# Shaping an antibody against NXNL2

The target is human nucleoredoxin-like protein 2 (NXNL2), a member of the thioredoxin family. The binder is an antibody Fv made of heavy and light variable domains.

Target sequence: MVDILGERHLVTCKGATVEAEAALQNKVVALYFAAARCAPSRDFTPLLCDFYTALVAEARRPAPFEVVFVSADGSSQEMLDFMRELHGAWLALPFHDPYRHELRKRYNVTAIPKLVIVKQNGEVITNKGRKQIRERGLACFQDWVEAADIFQNFSV

Starting design: VH: QVQLVQSGAEVKKPGSSVKVSCKASGYSFSSNAIHWVRQAPGQGLEWMGEILPTKGAADYNQRFKGRVTITADESTSTAYMELSSLRSEDTAVYYCARDSETGDKAFDIWGQGTLVTVSS VL: DIVMTQTPLSLSVTPGQPASISCRSSQSLLRSQGQTSLHWYLQKPGQSPQLLIYEVSNRFSGVPDRFSGSGSGTDFTLKISRVEAEDVGVYYCMQSTHWPATFGQGTKLEIK

Predicted starting complex, target first:
Amino acid sequence: MVDILGERHLVTCKGATVEAEAALQNKVVALYFAAARCAPSRDFTPLLCDFYTALVAEARRPAPFEVVFVSADGSSQEMLDFMRELHGAWLALPFHDPYRHELRKRYNVTAIPKLVIVKQNGEVITNKGRKQIRERGLACFQDWVEAADIFQNFSV
Amino acid sequence: QVQLVQSGAEVKKPGSSVKVSCKASGYSFSSNAIHWVRQAPGQGLEWMGEILPTKGAADYNQRFKGRVTITADESTSTAYMELSSLRSEDTAVYYCARDSETGDKAFDIWGQGTLVTVSS
Amino acid sequence: DIVMTQTPLSLSVTPGQPASISCRSSQSLLRSQGQTSLHWYLQKPGQSPQLLIYEVSNRFSGVPDRFSGSGSGTDFTLKISRVEAEDVGVYYCMQSTHWPATFGQGTKLEIK
């Protein structure tokens, strides 16, 4: 994730800070653009939470998958309330990090909610993650992980 | 049903300003960017800029930066475009359009258009 | 700014015959991310534009299957397999892969 998040810090829903590279290394990353005041964002977030929980939190061997919330909220309080109420145990860019706006522009996000699935170098696997989850559920992750160039336990 | 309804035609003098409204209904106004596109008589389409209502800030085609202001009022589900320092070449039909989730700047709903005539 | 060049600028077609409209960009619309935001609109006489094709080749909901889009890089094509009277109007390609979004100059389709 060095290419798109550099050495930035991310936050958990409980306010803990983590380094982006350490948290996202060798994972399929979903950039989740959404806002609390957006009714479709509020409708989709629980579905994404169920998807994430099944792949990561409740799996015996957690899938190499992480969600980074990129808030389009107008205040820190709206963002935090949204995360506390509806989000899964994933990560977010801090509200004060202006990179939230740069990522929206980079991936040309002009409608929310939007779920952009990216490789480690920031290349888009799909910008239709919301639709794929709605139509195919957990099965869509297999396509994402195959495209992501994720390395397994290879020893030389 | 999803609609964008624009304010009526206007006749303006050079050097003045015009503000066109675009009222959205039938969908969550905050979820889709509103775009402004103009069409001079007998000419093609020109993209002017966009706004995602939840962020409040607009992004502009550089050709219009400094003269155009795009805003949105979530409480009335209305977007606005204001063009200042009007010239005769600003005579055009001004459209608002909704961005779809199906593609980047794929405008699936358009307003009926607002004719702005700038007479010298 | 990316210049989108359409050919022909005007097209007169006998009903039932095919039509083809070309759109060329001044720069490649391929990005390192593999996405091409190239769309086609139809503006019927006296109407607002309407979306026909998005992302090169996807028909928008309600668009007849006689419309198809293709292309890559700098060269894109809209085809109408059998032109009908209701297809009259001006066709525009638009790119949004690069900032700012830009339209082609339009192709007027008329019935002979």
């Amino acid at each position: 994730m060095v290419d798109i998040l550099g050495e930035r810090h991310l936050v958990t829903c409980k306010g803990a800070t983590v380094e982006a590279e350490a948290a996202l290394q060798n994972k399929v990353v979903a950039l989740y653009f959404a806002a609390a005041r957006c009714a479709p964002s509020r409708d989709f977030t629980p579905l994404l939470c169920d998807f994430y929980t099944a792949l990561v939190a409740e799996a015996r061997r957690p899938a190499p998958f992480e969600v980074v919330f990129v808030s389009a909220d107008g205040s820190s309080q709206e963002m935090l309330d949204f995360m506390r109420e509806l989000h899964g145990a994933w990560l977010a860019l801090p509200f004060h990090d202006p990179y939230r706006h740069e990522l929206r522009k980079r991936y040309n996000v002009t409608a929310i909610p939007k779920l952009v699935i990216v490789k480690q170098n920031g290349e888009v696997i799909t910008n239709k993650g919301r639709k794929q989850i709605r139509e195919r559920g957990l099965a869509c992750f297999q396509d994402w992980v195959e495209a992501a160039d994720i390395f397994q336990n290879f020893s030389v | 049903q999803v609609q964008l309804v624009q304010s009526g035609a206007e006749v303006k003098k050079p050097g003045s300003s015009v503000k066109v409204s675009c009222k959205a209904s039938g969908y969550s106004f905050s979820s889709n960017a509103i775009h402004w596109v103009r069409q001079a008589p007998g000419q093609g389409l020109e993209w002017m800029g966009e706004i995602l209502p939840t962020k409040g800030a607009a992004d502009y085609n550089q050709r219009f930066k400094g003269r155009v202001t795009i805003t949105a009022d979530e409480s009335t589900s209305t977007a606005y475009m204001e063009l200042s320092s009007l010239r005769s070449e600003d005579t055009a039909v001004y459209y608002c359009a909704r961005d779809s989730e199906t593609g980047d700047k794929a405008f699936d709903i358009w307003g009926q258009g607002t004719l702005v005539t700038v007479s010298s | 700014d990316i210049v989108m060049t359409q050919t022909p600028l005007s097209l007169s077609v006998t009903p039932g015959q095919p039509a083809s409209i070309s759109c060329r960009s001044s720069q490649s619309l391929l990005r390192s991310q593999g996405q091409t935001s190239l769309h086609w609109y139809l503006q019927k006489p006296g109407q607002s534009p309407q979306l026909l094709i998005y992302e090169v080749s996807n028909r928008f909901s309600g668009v007849p299957d006689r419309f198809s889009g293709s292309g890559s890089g700098t060269d894109f094509t809209l085809k109408i397999s059998r032109v009908e009277a209701e297809d009259v109007g001006v066709y525009y390609c638009m790119q949004s892969t690069h900032w700012p979004a830009t339209f082609g100059q339009g192709t007027k389709l008329e019935i002979k």

The site on NXNL2 centres on the Asn108–Ile112 loop, flanked by Arg37–Pro40, a basic helix carrying His101, Arg104 and Lys105, and the Val124–Lys128 stretch. Binder residues are marked heavy or light, and unmarked residues belong to the target. Numbering runs sequentially along each chain rather than following an antibody scheme.

Every structure and outcome here is computed, not measured. Each step makes swaps in the working design, the best variant so far.

## The first two heavy loops

Problem: Step 1 enlarges a side chain facing the target's central loop. What does heavy N32Y do?

Solution: It brings a predicted gain and is kept. The asparagine only grazes Thr110 and Ala111, whereas tyrosine rests against Ala111. The ring's broader surface may outweigh two lost contacts, heavy Thr54 against Ala35 and the salt bridge from heavy Asp104 to Lys114.

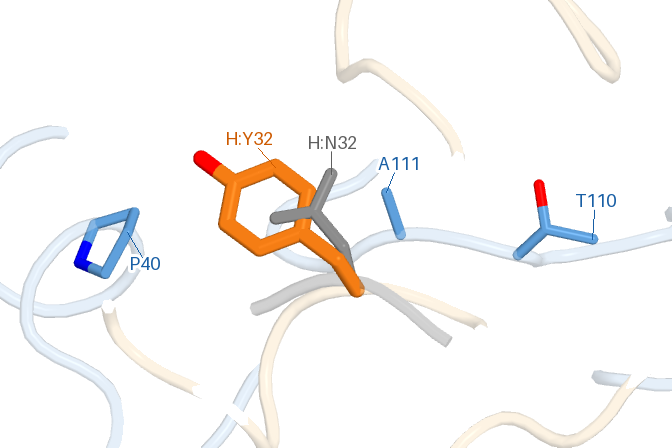
Heavy N32Y near Pro40, Thr110 and Ala111, with the old side chain gray, the new one orange and target residues blue. Throughout, dashed lines are the polar contacts of just the one model drawn; the discussion ignores those that don't recur across predictions.

Problem: How do two larger hydrophobic side chains, heavy S31I/A57L, fare in step 2?

Solution: The modelled interaction gets much weaker, and both are dropped. Heavy Ser31 lies against Pro40 and shares a backbone hydrogen bond with Ile112, while heavy Ala57 hardly reaches His101 and Arg104. The variant cannot be placed reliably. Branched isoleucine might crowd the backbone pairing, but either swap could be responsible.

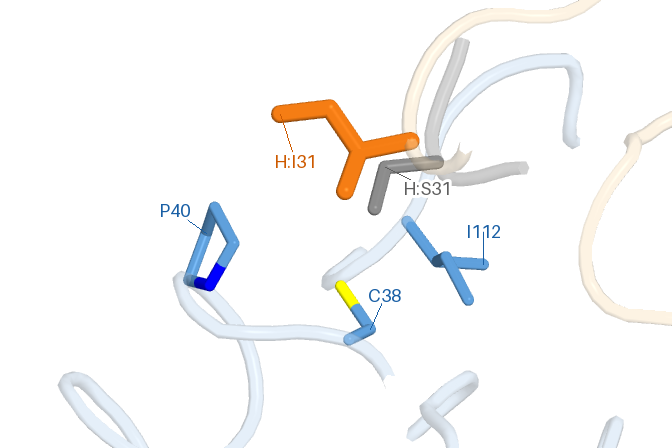
Heavy S31I beside Cys38, Pro40 and Ile112.

Problem: Step 3 adds two acids, heavy S28D/A57E. What follows?

Solution: The modelled interaction gets stronger, so both join the working design. Heavy Asp28 keeps serine's contact with Pro40, and heavy Glu57 reaches beyond alanine to hydrogen-bond with His101. Heavy Thr54 gains a bond to the Ala72 backbone, while heavy Lys55 leaves His101. An acid plausibly suits the basic helix, though neither swap is tested alone.

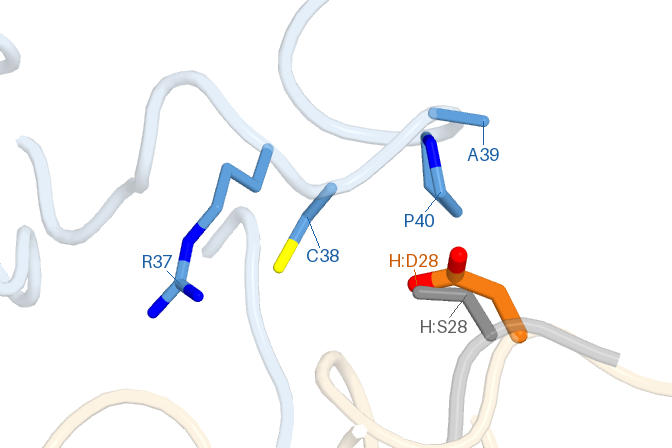
Heavy S28D beside Arg37, Cys38, Ala39 and Pro40.

Problem: What do the aromatic rings of heavy D28Y/L52F bring in step 4?

Solution: A large predicted loss, and neither stays. Heavy Asp28 sits against Pro40, and heavy Leu52 brushes Arg104, Thr110 and Ile112. With the rings, no dependable pose emerges, perhaps because one of them lacks room.

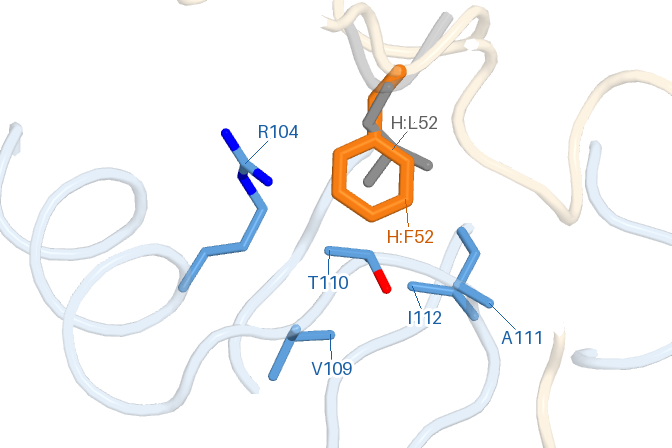
Heavy L52F with Arg104, Thr110 and Ile112.

## Around the central loop

Problem: Step 5 pairs heavy D104F, in the third heavy loop, with light S37F, in the first light loop. Which way does it go?

Solution: Toward a much weaker modelled interaction, so the pair is discarded. Heavy Asp104 only skims Asn108 and Thr110, and light Ser37 has no steady partner. These sparse contacts do not explain why the variant's placement becomes uncertain.

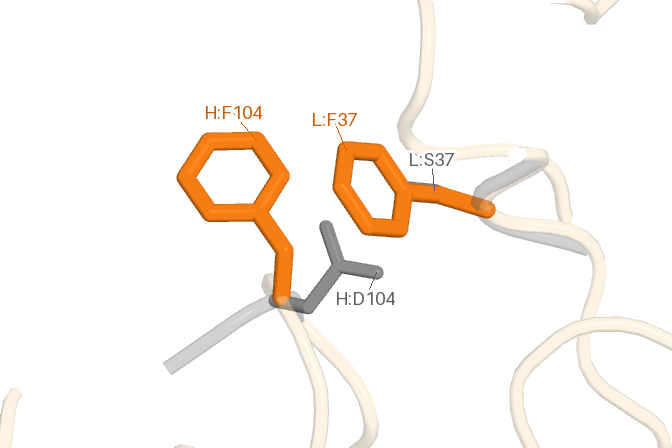
Heavy D104F and light S37F, with the old binder laid onto the new pose.

Problem: What happens in step 6, with heavy A33Q and light S37W?

Solution: The predicted loss is large, and the working design stands. Light Ser37 has no lasting contact to lose, but heavy Ala33 nestles against Thr110 and pairs with its backbone. Glutamine may be too long there, although the variant has no trustworthy pose and tryptophan could also contribute.

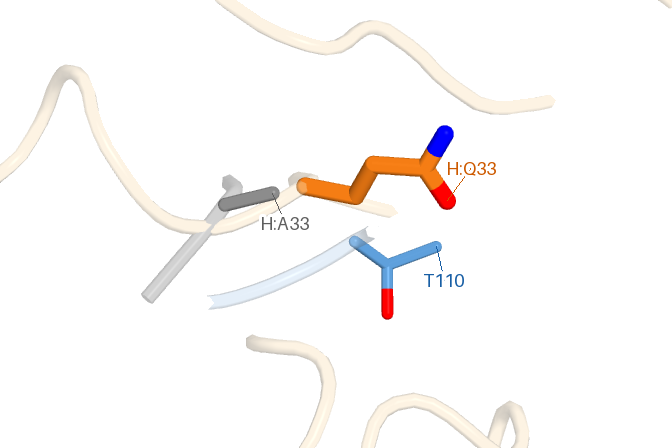
Heavy A33Q next to Thr110.

Problem: Step 7 lengthens one side chain and shortens another. How does heavy S31N/E57A compare?

Solution: Its modelled interaction is far weaker, and it is set aside. Alanine cannot make heavy Glu57's bond to His101, and asparagine replaces a serine fitted against Cys38, Pro40 and Ile112. No reliable pose remains. Earlier designs tolerate heavy Ala57, so suspicion falls on heavy Asn31, without proof.

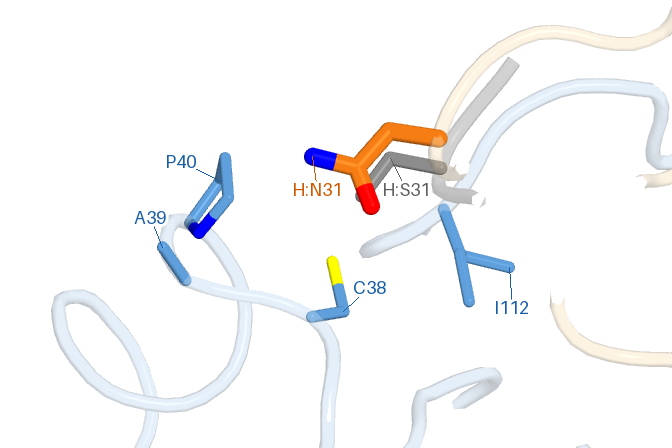
Heavy S31N among Cys38, Ala39, Pro40 and Ile112.

Problem: Step 8 makes a single swap to a smaller, polar residue. What is the effect of heavy L52T?

Solution: A large predicted loss, so leucine stays. Its faint contacts with Arg104, Thr110 and Ile112 do not account for the threonine variant's lack of a convincing pose. Leucine may instead support the shape of its own loop.

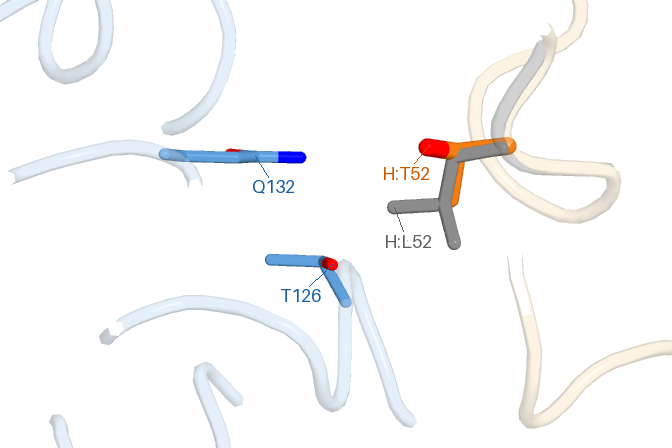
Heavy L52T with Thr126 and Gln132, the old binder laid onto the new pose.

## The light chain and the flanks of the site

Problem: Step 9 puts two tyrosines in the first light loop. What comes of light R31Y/S37Y?

Solution: A predicted gain, and both are carried forward. Light Arg31 merely brushes Arg106, whereas light Tyr31 lies across Val124 and Asn127. Light Tyr37 adds a hydrogen bond to Asn127 where serine had no partner. Heavy-chain contacts shift too: heavy Leu52 settles against Thr110, and heavy Glu50 loses its salt bridge to Arg104. Rings with polar tips seem to suit this partly polar patch.

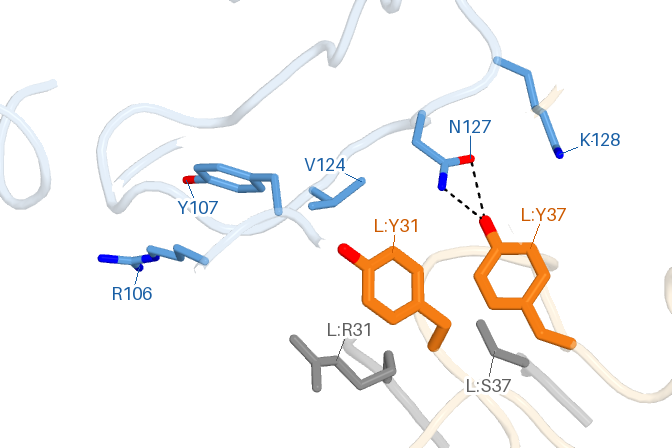
Light R31Y/S37Y with Arg106, Tyr107, Val124, Asn127 and Lys128.

Problem: How does step 10, heavy Y32H/D59W with light Q35S, turn out?

Solution: The modelled interaction weakens sharply, and all three are dropped. Beforehand, heavy Tyr32 grazes Pro40, Thr110 and Ala111, heavy Asp59 forms a salt bridge with Lys105, and light Gln35 leans on Lys128. Afterward the pose is uncertain. Losing an acid beside the basic helix is one possible cause among several.

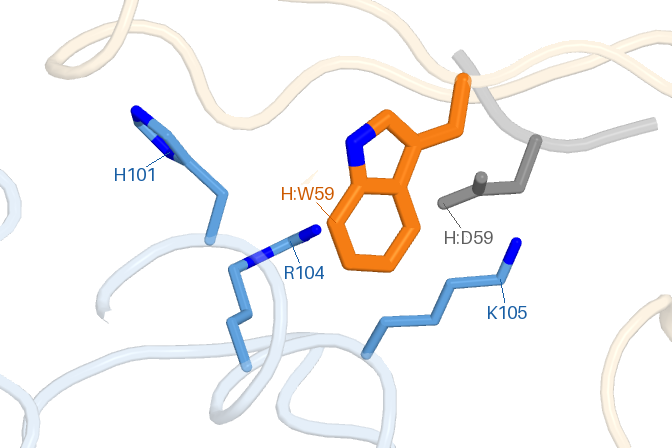
Heavy D59W near His101, Arg104 and Lys105.

Problem: Step 11 rearranges charges through heavy T102D/D104S and the framework swap light Y54K. What is the balance?

Solution: The prediction is essentially unchanged, and the swaps are not adopted. Heavy Ser104 gives up aspartate's salt bridges to Lys114 and Lys128 and its bond to Asn127. Heavy Asp102 keeps a backbone bond to Lys114 and gains a salt bridge to Lys128. Light Lys54 puts a like charge near Lys128, where tyrosine had no steady contact. Together with new light-chain bonds to Val124 and Asn127, these effects may cancel.

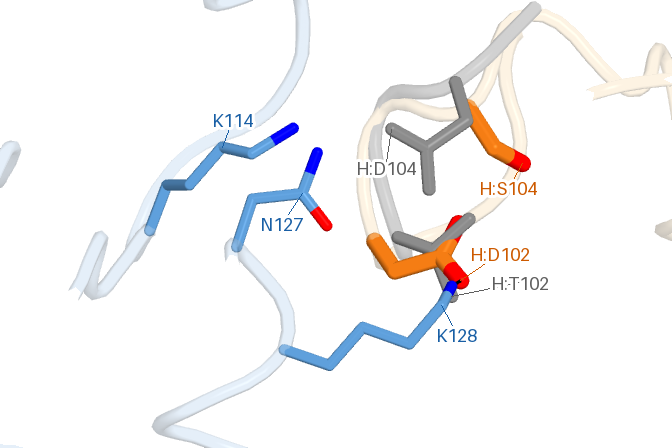
Heavy T102D/D104S with Lys114, Asn127 and Lys128.

Problem: What do the smaller side chains of light Y31Q/Y37V do in step 12?

Solution: They cause a predicted loss, so the tyrosines remain. Neither replacement holds a steady contact, removing the packing against Val124 and Asn127 and the hydrogen bond to Asn127. The salt bridge from heavy Glu50 to Arg104 returns but apparently cannot compensate.

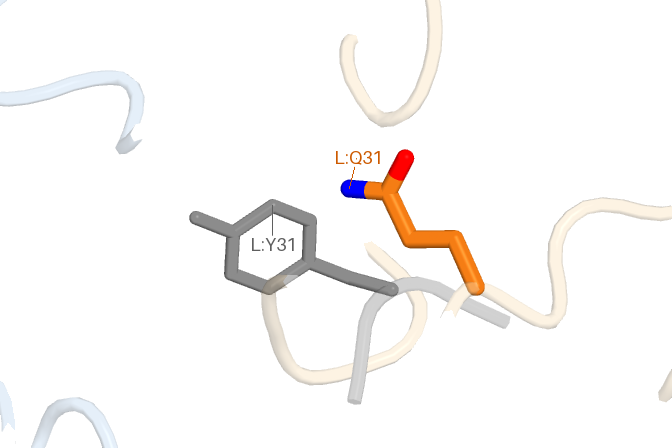
Light Y31Q, with the old binder laid onto the new pose.

Problem: Step 13 alters three loops with heavy K55W and light Q35E/A101Y. What results?

Solution: The modelled interaction gets stronger, and all three enter the working design. Heavy Lys55 scarcely meets the like-charged Arg104 and Lys105. Tryptophan instead fills a pocket lined by Phe33, Val70, Ser71, Ala72, Arg100, His101 and Arg104, hydrogen-bonding to His101. Light Glu35 retains glutamine's contact with Lys128 and adds bonds to Thr126 and the Asn127 backbone. Light Tyr101 bonds to Asn108, which alanine does not reach. The pocket looks important, but the credit belongs to the trio.

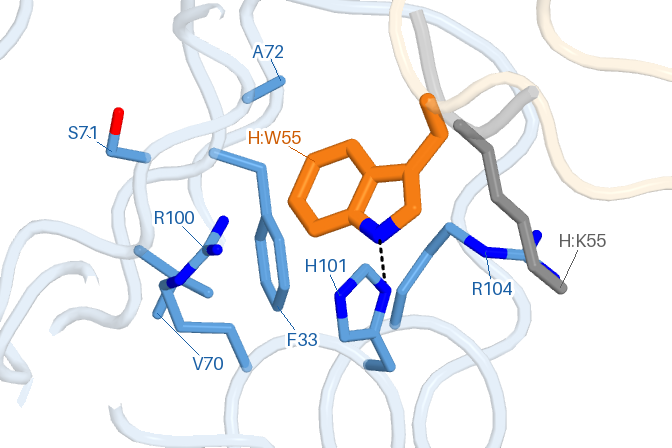
Heavy K55W among Phe33, Val70, Ser71, Ala72, Arg100, His101 and Arg104.

Problem: How does the design respond to heavy D28I with light Y31T in step 14?

Solution: With a predicted loss, so neither is kept. Heavy Ile28 touches Cys38, Ala39 and Pro40 but forfeits aspartate's bond to the Ala39 backbone. Light Thr31 loses the ring's hold on Val124 and Asn127. Either missing interaction could matter.

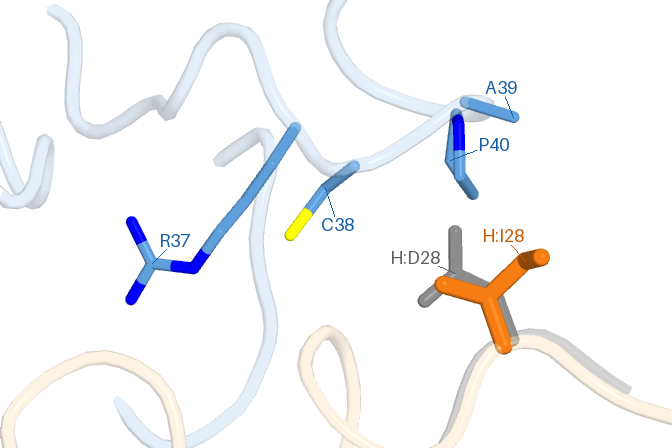
Heavy D28I beside Arg37, Cys38, Ala39 and Pro40.

Problem: Step 15 trades one aromatic residue for another. What does heavy W55Y change?

Solution: The modelled interaction stays about level, and tryptophan is retained. Tyrosine covers less of the pocket and lacks the His101 bond, but still meets Ser71, Ala72 and Arg104 and bonds to the Val70 backbone. Either ring appears to serve.

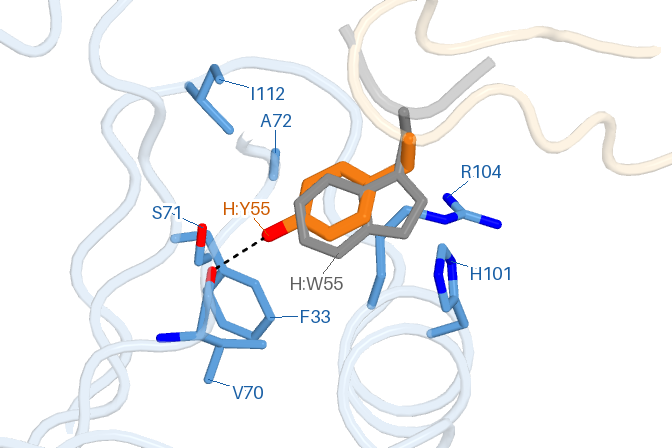
Heavy W55Y with Val70, Ser71, Ala72, His101 and Arg104.

## The interface as a whole

The best design comes from step 13, a large predicted gain over the start. It carries heavy S28D/N32Y/K55W/A57E and light R31Y/Q35E/S37Y/A101Y.

Final design: VH: QVQLVQSGAEVKKPGSSVKVSCKASGYDFSSYAIHWVRQAPGQGLEWMGEILPTWGEADYNQRFKGRVTITADESTSTAYMELSSLRSEDTAVYYCARDSETGDKAFDIWGQGTLVTVSS VL: DIVMTQTPLSLSVTPGQPASISCRSSQSLLYSQGETYLHWYLQKPGQSPQLLIYEVSNRFSGVPDRFSGSGSGTDFTLKISRVEAEDVGVYYCMQSTHWPYTFGQGTKLEIK

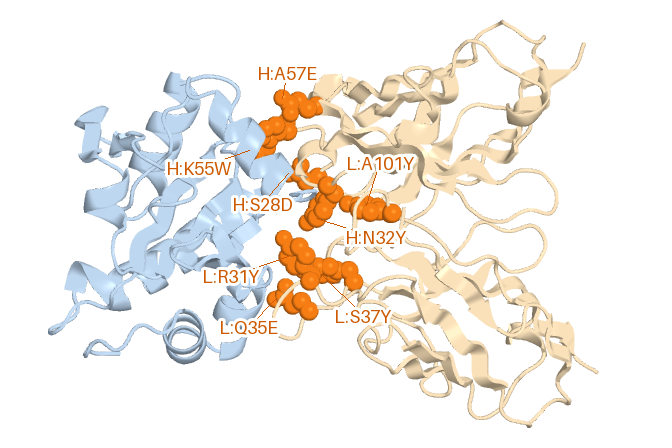
The whole final complex, with the target pale blue, the binder pale orange and side chains that differ from the start as orange spheres.

At the centre, the predictions favor small heavy Ser31 and Ala33, whose backbones pair with Ile112 and Thr110. Single swaps support heavy Tyr32 against Ala111 and heavy Leu52 beside Thr110, and show that tryptophan and tyrosine do about equally well in the pocket facing heavy position 55.

On the flanks, where the evidence comes from combined swaps, the predictions favor light Tyr31 and Tyr37 along Val124–Asn127 and light Tyr101 at Asn108. They also favor acids that accept hydrogen bonds: heavy Asp28 at Ala39, heavy Glu57 at His101 and light Glu35 at Thr126. Other acids, including heavy Asp59 and Asp104, meet the target's basic residues.

The designs to avoid, by these predictions, put threonine at heavy 52 or strip the tyrosines from the first light loop. Less certainly, because those swaps never come alone, the same goes for added bulk at heavy 31, 33 or 52 and for aromatic rings in place of the interface acids.